The target is a rhodanese domain-containing protein from Bacillota.

Target sequence: MSNTTNRLNYLQAVIDSQLSPTDIMMAESQHPGKFFHVDVRIAPSKMKGQKVIGALEIPLNELPTRLDELPKDKTIIVSTWGATCSLAKSASIILIQAGFDVLELSGGVALWQEFEFPTEDSTYL

Starting nanobody, numbered sequentially along the chain: QVQLVESGGGLVQAGGSLRLSCAASGATISNIFVTWFRQAPGKEREFVAAVNRSGTYITYLPSVKGRFTISRDNAKNTVYLQMSSLKPEDTAVYYCGGWDKELRKSGRLIDYWGQGTQVTVSS

Modelled complex:
């Protein structure tokens, strides 16, 4: 098996599967309502603190039973804590297998907050 | 009621400059994440520039980077878009929009929009 081919496929898949905060802001401005944000962090609201503005909070462990709350006609943007957290990748697998168009928020809520992009309080208990 | 009002548009020859203003009322501009958009006839609305509340993060549409500068003047409760080296393709209605952490109205990325100011660049 070619290690170079596998590395290229992996790198391309990462590029194709993620959008940065800036990419999302620019794409949303060109196509208003294109994206639907889902926050998959597993924690009480006071630990989550802020979420991406408008995000529906569906913790990863609940996601398989709450797929009917998600629009099929929008690209789902999945957010988690930060760059080292794999919850959004696990959520993306579930959503892709269920037929959704899905991208991960690169850098998670942490990077979104670092750039002071629009947020609101988490209210999920 | 939060209002954002754009001004400073007009007719200018290619290579010229204009400064657009986004003035806030009913809110303090330093609490607002401010974005400039534009829309040319028959085209989709296009992101132009944004500045965060603290002024520490600024981003531009690649085609205007180096020609346009977004800035804040909190004392005048206003955000500016300085446009230079204007080209005919910059012709559009320019809108400012944003969100205010204290006065959120919806789950959208942009809660408040101005009415727009026309910029026309002749060759």
């Amino acid at each position: 098996m070619s290690n170079t081919t596998n590395r290229l496929n992996y790198l391309q898949a990462v590029i194709d599967s993620q959008l940065s905060p800036t990419d999302i802001m620019m794409a949303e401005s060109q196509h208003p309502g294109k994206f639907f944000h889902v926050d998959v962090r597993i924690a009480p609201s006071k630990m989550k603190g802020q979420k991406v503005i408008g995000a529906l909070e569906i913790p990863l462990n609940e996601l398989p039973t709450r797929l009917d709350e998600l629009p099929k006609d929008k690209t789902i943007i999945v957010s988690t804590w930060g760059a080292t957290c794999s919850l959004a990748k696990s959520a993306s697998i579930i959503l892709i297998q269920a037929g959704f168009d899905v991208l991960e928020l690169s850098g998670g809520v942490a990077l979104w907050q670092e750039f002071e992009f629009p947020t609101e309080d988490s209210t999920y208990l | 009621q939060v209002q954002l009002v754009e001004s400073g548009g007009g007719l200018v020859q290619a290579g010229g400059s204009l400064r657009l203003s986004c003035a806030a009322s009913g809110a303090t501009i330093s609490n607002i994440f401010v974005t400039w958009f534009r829309q040319a006839p028959g085209k989709e609305r296009e992101f132009v520039a944004a500045v965060n509340r603290s002024g520490t993060y600024i981003t531009y549409l690649p085609s205007v980077k180096g020609r346009f500068t977004i800035s804040r003047d909190n004392a005048k409760n206003t955000v500016y878009l300085q446009m230079s080296s204007l080209k005919p393709e910059d012709t559009a209605v320019y809108y400012c929009g944003g969100w205010d952490k204290e006065l959120r109205k919806s789950g959208r990325l942009i809660d408040y929009w101005g009415q727009g100011t026309q910029v026309t660049v002749s060759s």

All structures and binding effects described here were computed, and none is an experimental finding.

## Step 1: F33R

Following F33R in CDR1, the binder was predicted to bind less tightly than the starting design, which remained the reference. An aromatic ring gave way to a flexible, positively charged chain. Neither version had a reliable pose, so contacts could not explain the loss.

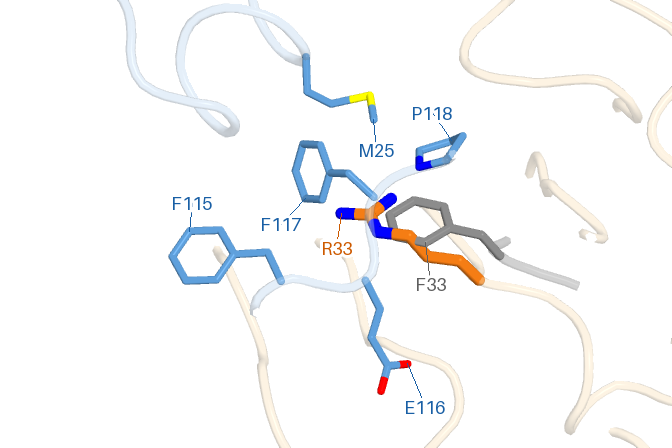
F33R near target Met25 and Phe115 to Pro118, with the old side chain gray, the new one orange and target residues blue. Only one of the repeated predictions is pictured each time, with dashes for its possible hydrogen bonds; the text counts only contacts that most of the models share.

## Step 2: W99I

Swapping in W99I in CDR3 left a weaker predicted binder, and the change was dropped. Isoleucine is hydrophobic but lacks tryptophan's broad ring and hydrogen-bond donor. With both poses uncertain, no particular contact could be blamed.

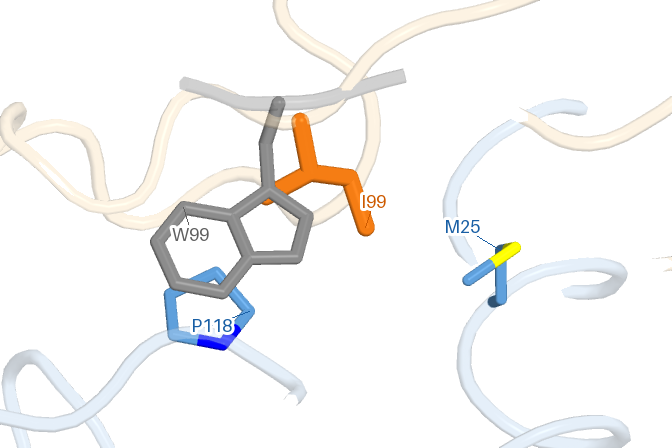
W99I near target Met25 and Pro118, with the old binder laid onto the new pose.

## Step 3: F33H

Against the reference, F33H kept predicted affinity near baseline and was not adopted. Histidine preserved a flat ring, which may be why it fared better than arginine, although the binder's placement was still unresolved.

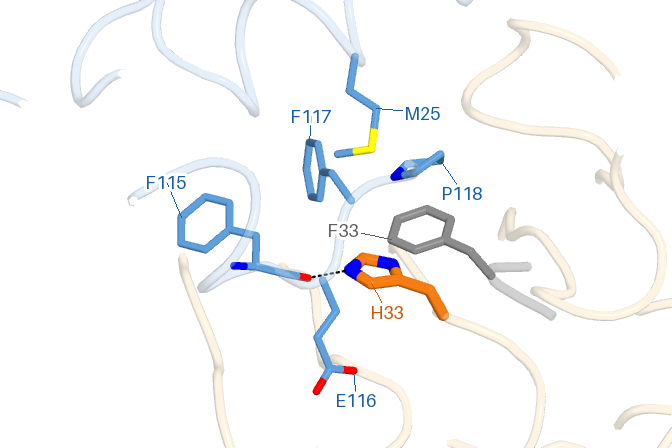
F33H near target Met25 and Phe115 to Pro118.

## Step 4: F33K

Under F33K, the modelled interface became weaker, so Phe33 stayed. Again there was no dependable pose, but the series suggested that this position preferred a ring to a long cationic chain.

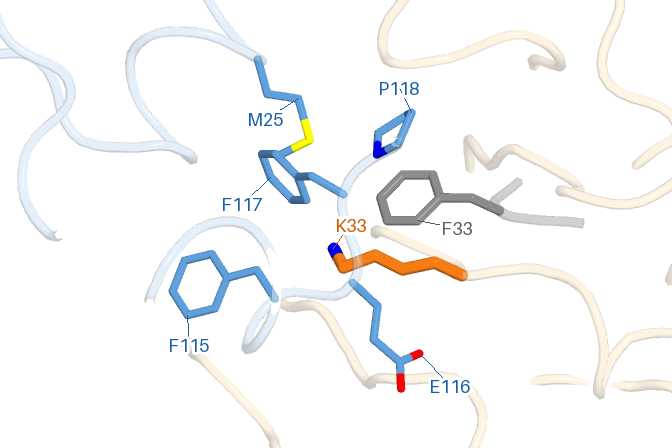
F33K near target Met25 and Phe115 to Pro118.

## Step 5: Y57F

Following Y57F in CDR2, the binder was predicted to bind far more tightly, and it became the reference. A well-defined pose appeared, with Phe57 against target Met25, Phe115 and Phe117. Removing the hydroxyl plausibly suited this nonpolar patch, though the uncertain earlier pose gave no evidence that the hydroxyl had been in the way.

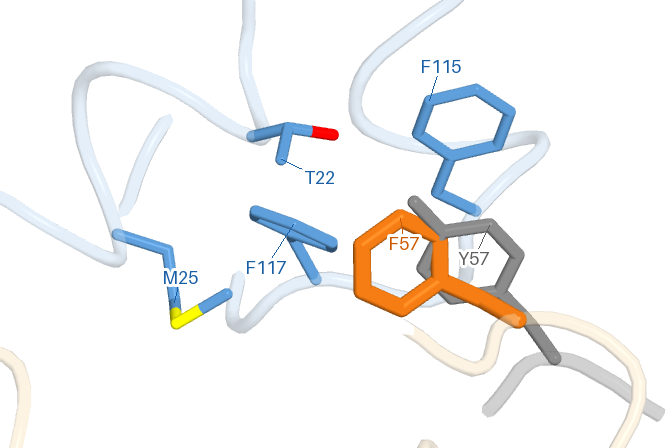
Y57F with target Thr22, Met25, Phe115 and Phe117.

## Step 6: G107N

Swapping in G107N in CDR3 gave a stronger predicted binder and a new reference. Gly107 had only grazed target Ile53 and Gly54, whereas Asn107 had a side chain to rest against Ile53.

Elsewhere, the backbone of framework Arg45 gained a hydrogen bond to target Gln30, and binder Leu109 reached target Ile24, while binder Thr59 lost contact with target Thr22. The benefit may therefore have been spread across the interface.

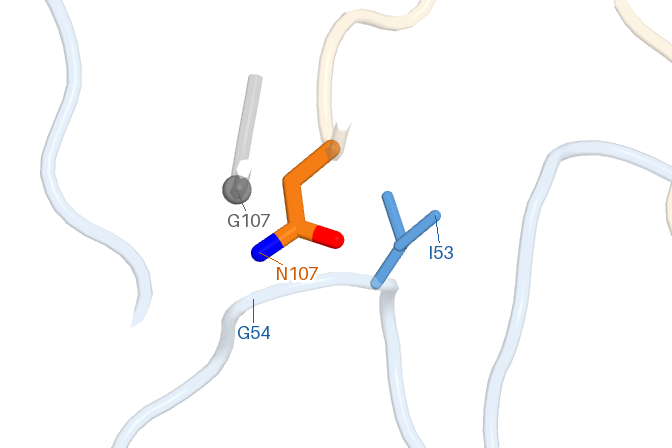
G107N with target Ile53 and Gly54.

## Step 7: L109G

With the reference as the baseline, L109G in CDR3 lowered predicted affinity sharply and was discarded. Leu109 had nestled among target Ile24, Met25, Glu28, Trp112 and Pro118. Glycine merely brushed Met25, Glu28 and Ser29.

The binder also shifted. Framework Phe37 moved from target Ser29 to Met26, Phe47 exchanged target Met25 for Thr22, and Arg45 traded its bond to Gln30 for contact with Met26. Leucine appeared to anchor the pose by filling a largely hydrophobic site.

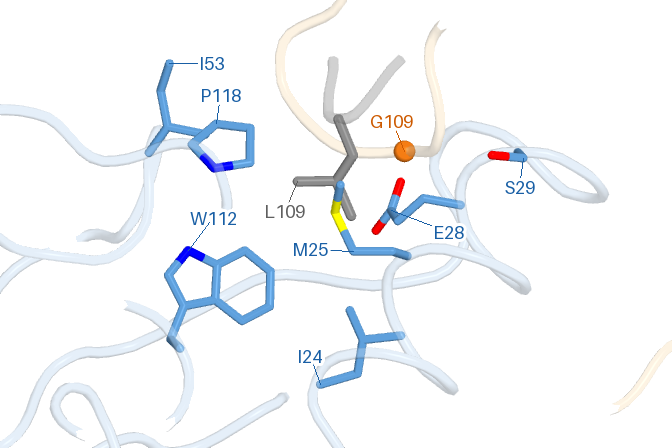
L109G with target residues including Ile24, Met25, Glu28, Trp112 and Pro118.

## Step 8: S54P

Under S54P in CDR2, the modelled interface became much weaker, and Ser54 was retained. Serine had hydrogen-bonded to target Glu116 through both its backbone and its side chain. Proline, which has neither a backbone NH nor a hydroxyl, only lay against it.

Binder Asn52 and Arg53 lost their hydrogen bonds to Glu116 too, suggesting that proline disrupted the whole loop's hold on this acidic residue.

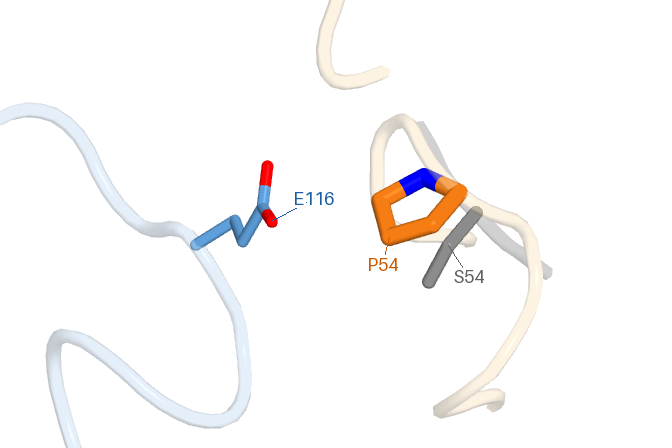
S54P with target Glu116.

## Step 9: R53M

Following R53M in CDR2, the binder was predicted to bind more tightly, and the change was carried forward. Met53, like Arg53, packed against target Glu116 and hydrogen-bonded to it through the backbone, so the positive charge seemed dispensable. The only new contact was between binder Arg104 and target Pro118, and the local contacts did not explain the gain.

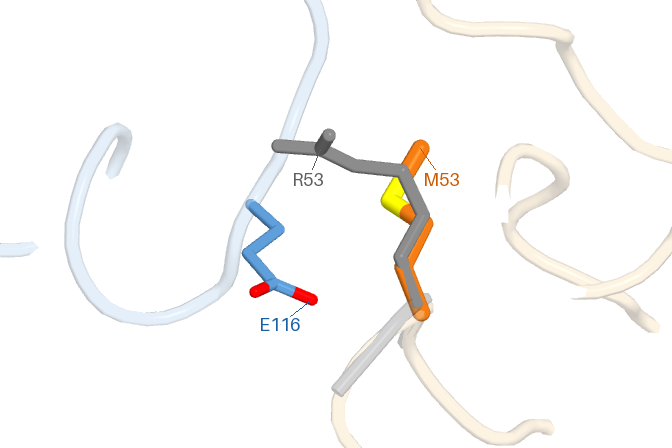
R53M with target Glu116.

## Step 10: W99V

Swapping in W99V left a far weaker predicted binder, so the reference stood. Trp99 had covered target Met25, Phe117 and Pro118 while hydrogen-bonding to the backbone of Glu116. With valine, no reliable pose remained. As with isoleucine earlier, a small branched side chain probably could not replace the indole's reach and its polar bond.

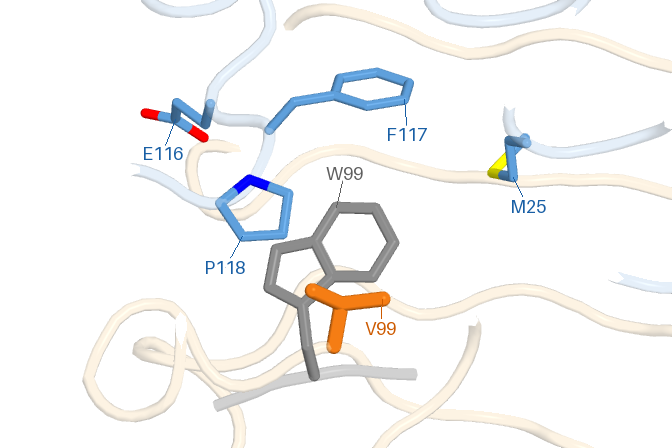
W99V near target Met25, Glu116, Phe117 and Pro118, with the variant laid onto the earlier design's pose.

## Step 11: L109Y

Relative to the reference, L109Y greatly lowered predicted affinity and was set aside. Tyrosine kept leucine's contacts with target Ile24 and Trp112, reached Ile53 and hydrogen-bonded to His37, but gave up Met25 and Pro118.

Binder Trp99, Arg104 and Ile110 also lost contact with target Phe117, Pro118 and Met25, respectively. New contacts from binder Phe33 to Met25 and Asn52 to Phe115 evidently did not compensate. Taken with glycine, this suggested that the site needed a close fit more than extra bulk.

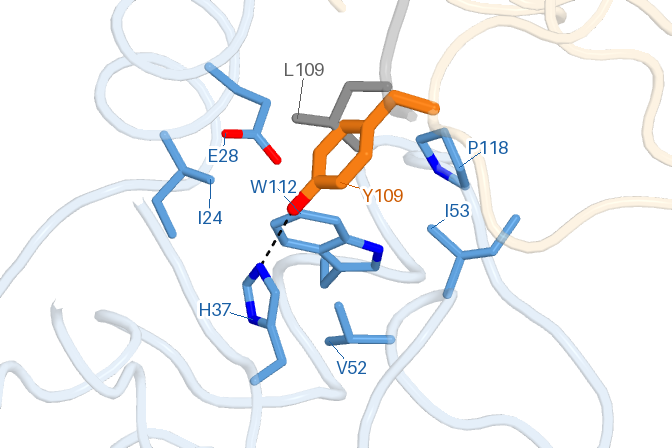
L109Y with target residues including Ile24, His37, Ile53, Trp112 and Pro118.

## Step 12: S54R

Under S54R, the modelled interface became neither stronger nor weaker, and the reference was unchanged. Arginine kept the backbone bond to target Glu116 and replaced serine's side-chain bond with salt bridges to Glu114 and Glu116. It also packed against Glu116 and bonded to the Glu114 backbone. The cost of desolvating and ordering a long charged chain may have cancelled these additions.

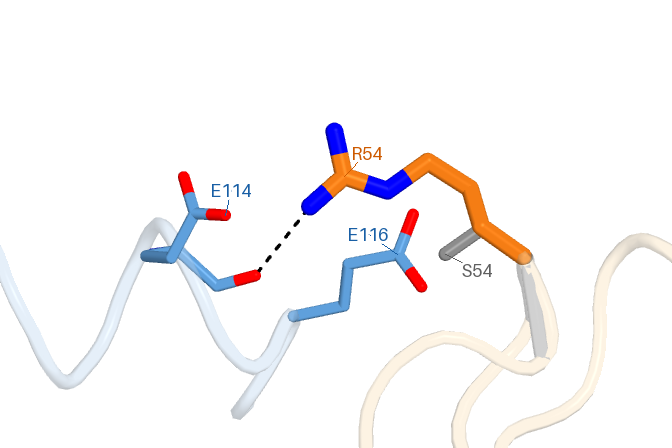
S54R with target Glu114 and Glu116.

## Step 13: N107D

Following N107D, the binder was expected to bind about as tightly as the reference, which kept Asn107. Aspartate rested on target Ile53 just as asparagine had. Their similar shapes suggested that a small side chain mattered here more than its charge.

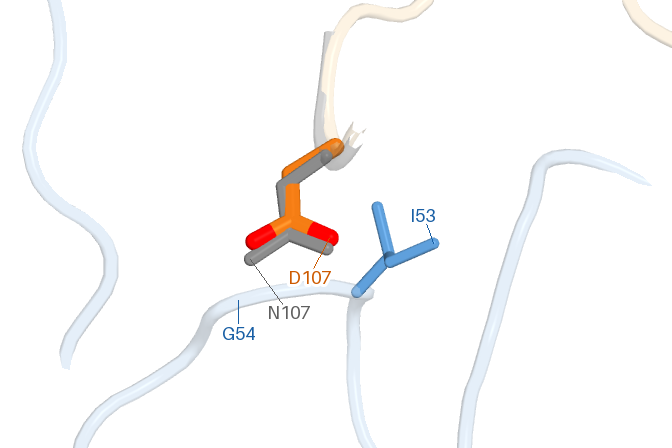
N107D with target Ile53 and Gly54.

## Step 14: G55D

Swapping in G55D in CDR2 left an equally good predicted binder, and the change was not kept. Neither residue touched the target consistently, which probably explained why the added charge was tolerated. A new contact between binder Leu109 and target Phe117 brought no evident benefit.

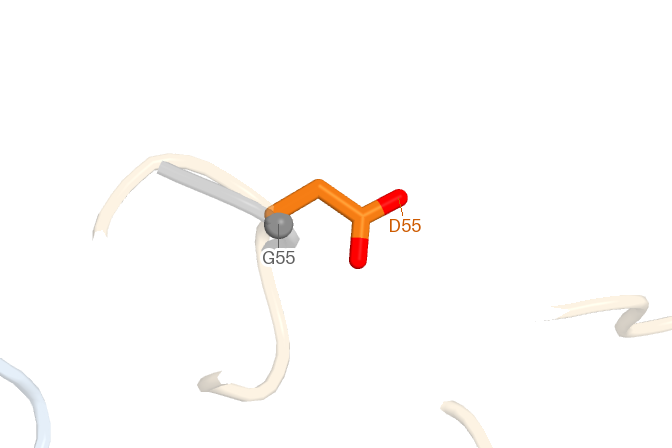
G55D, with no target residue close enough to be drawn.

## Step 15: F57Y

With the reference as the baseline, F57Y left predicted affinity about level, so Phe57 stayed. Phenylalanine by now contacted only target Phe115. Tyrosine kept that contact, added Phe117 and hydrogen-bonded to Thr22.

This reversal did not undo the large gain of step 5, so the hydroxyl was not inherently unsuitable. Its effect apparently depended on the rest of the binder, which had since acquired Asn107 and Met53.

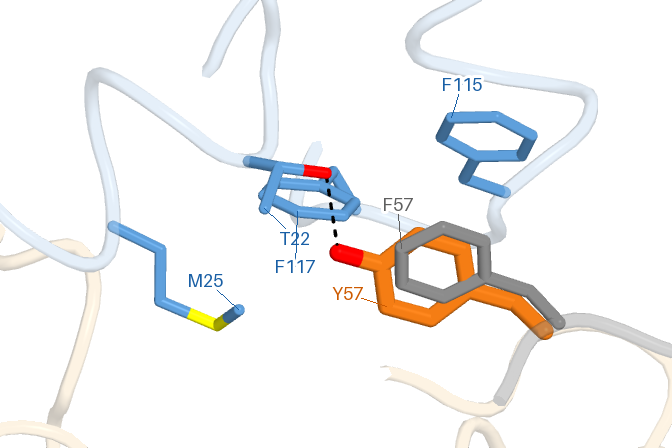
F57Y with target Thr22, Met25, Phe115 and Phe117.

## Step 16: S54K

Under S54K, the modelled interface was about as strong as before, and serine was kept. Lysine preserved the backbone bond to target Glu116 and replaced the hydroxyl's bond with packing, while binder Leu109 gained contact with target Phe117. As with arginine, the side-chain bond seemed replaceable provided the backbone bond survived.

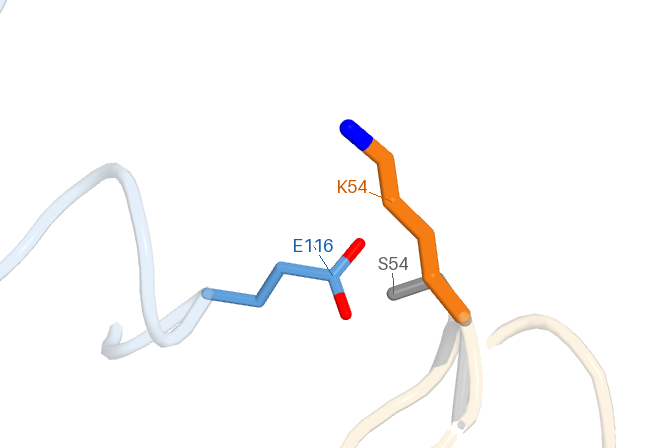
S54K with target Glu116.

## Step 17: S54Y

Following S54Y, the binder was predicted to bind far less tightly, and the change was rejected. Serine's bonds to target Glu116 gave way to a complex with no trustworthy pose. Since long, flexible chains had been tolerated, a rigid ring may have been hard to accommodate, but no contacts were available to confirm this.

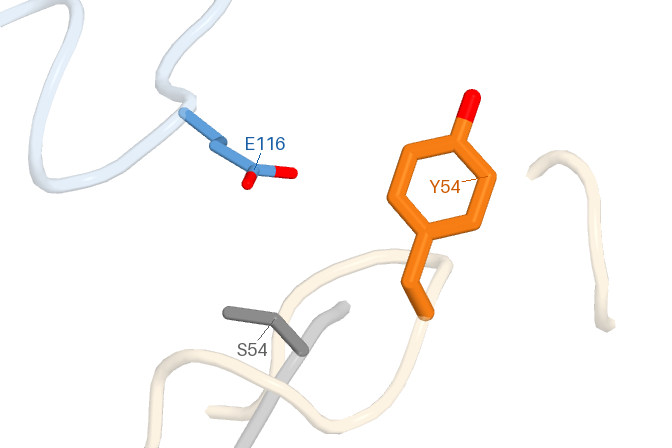
S54Y with target Glu116.

## What the target wants from a binder

The best design carried Y57F, G107N and R53M. It had a confidently modelled interface and was predicted to bind far better than the start.

Final sequence: QVQLVESGGGLVQAGGSLRLSCAASGATISNIFVTWFRQAPGKEREFVAAVNMSGTFITYLPSVKGRFTISRDNAKNTVYLQMSSLKPEDTAVYYCGGWDKELRKSNRLIDYWGQGTQVTVSS

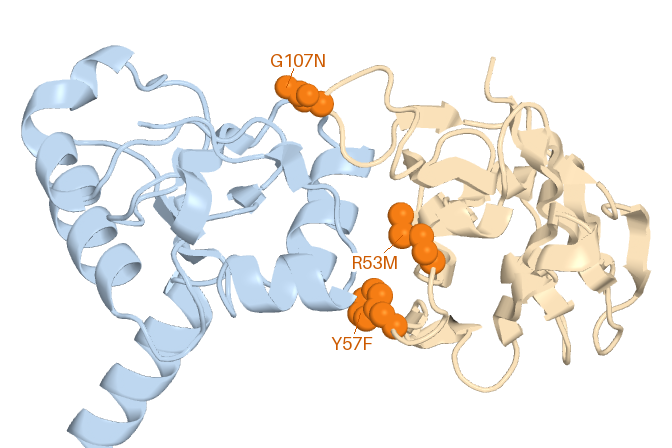
The final complex, with the target pale blue, the binder pale orange and the side chains that differ from the start as orange spheres.

The predictions favored hydrophobic coverage of target Ile24, Met25, Trp112 and Phe115 to Pro118. Binder Trp99 supplied a broad ring with a hydrogen-bond donor, and Leu109 a well-fitting aliphatic side chain. Phe33 lay against target Glu116 and Phe117, and Phe57 against Phe115. Rings suited both positions, with histidine tolerated at 33 in the starting design and tyrosine at 57 in the final one.

They also favored hydrogen bonds to target Glu116 from binder positions 52 to 54, with methionine at 53 and serine, arginine or lysine at 54. Asparagine or aspartate at 107 served against target Ile53. Binder Ile110 and framework Phe37, Arg45 and Phe47 met the target between Met25 and Gln30, though these positions were never varied.

The changes to avoid, by these predictions, were arginine or lysine at 33, proline or tyrosine at 54, isoleucine or valine at 99, and glycine or tyrosine at 109. Extra salt bridges at 54 brought no predicted gain, and a new hydrogen bond at 109 did not make up for lost packing.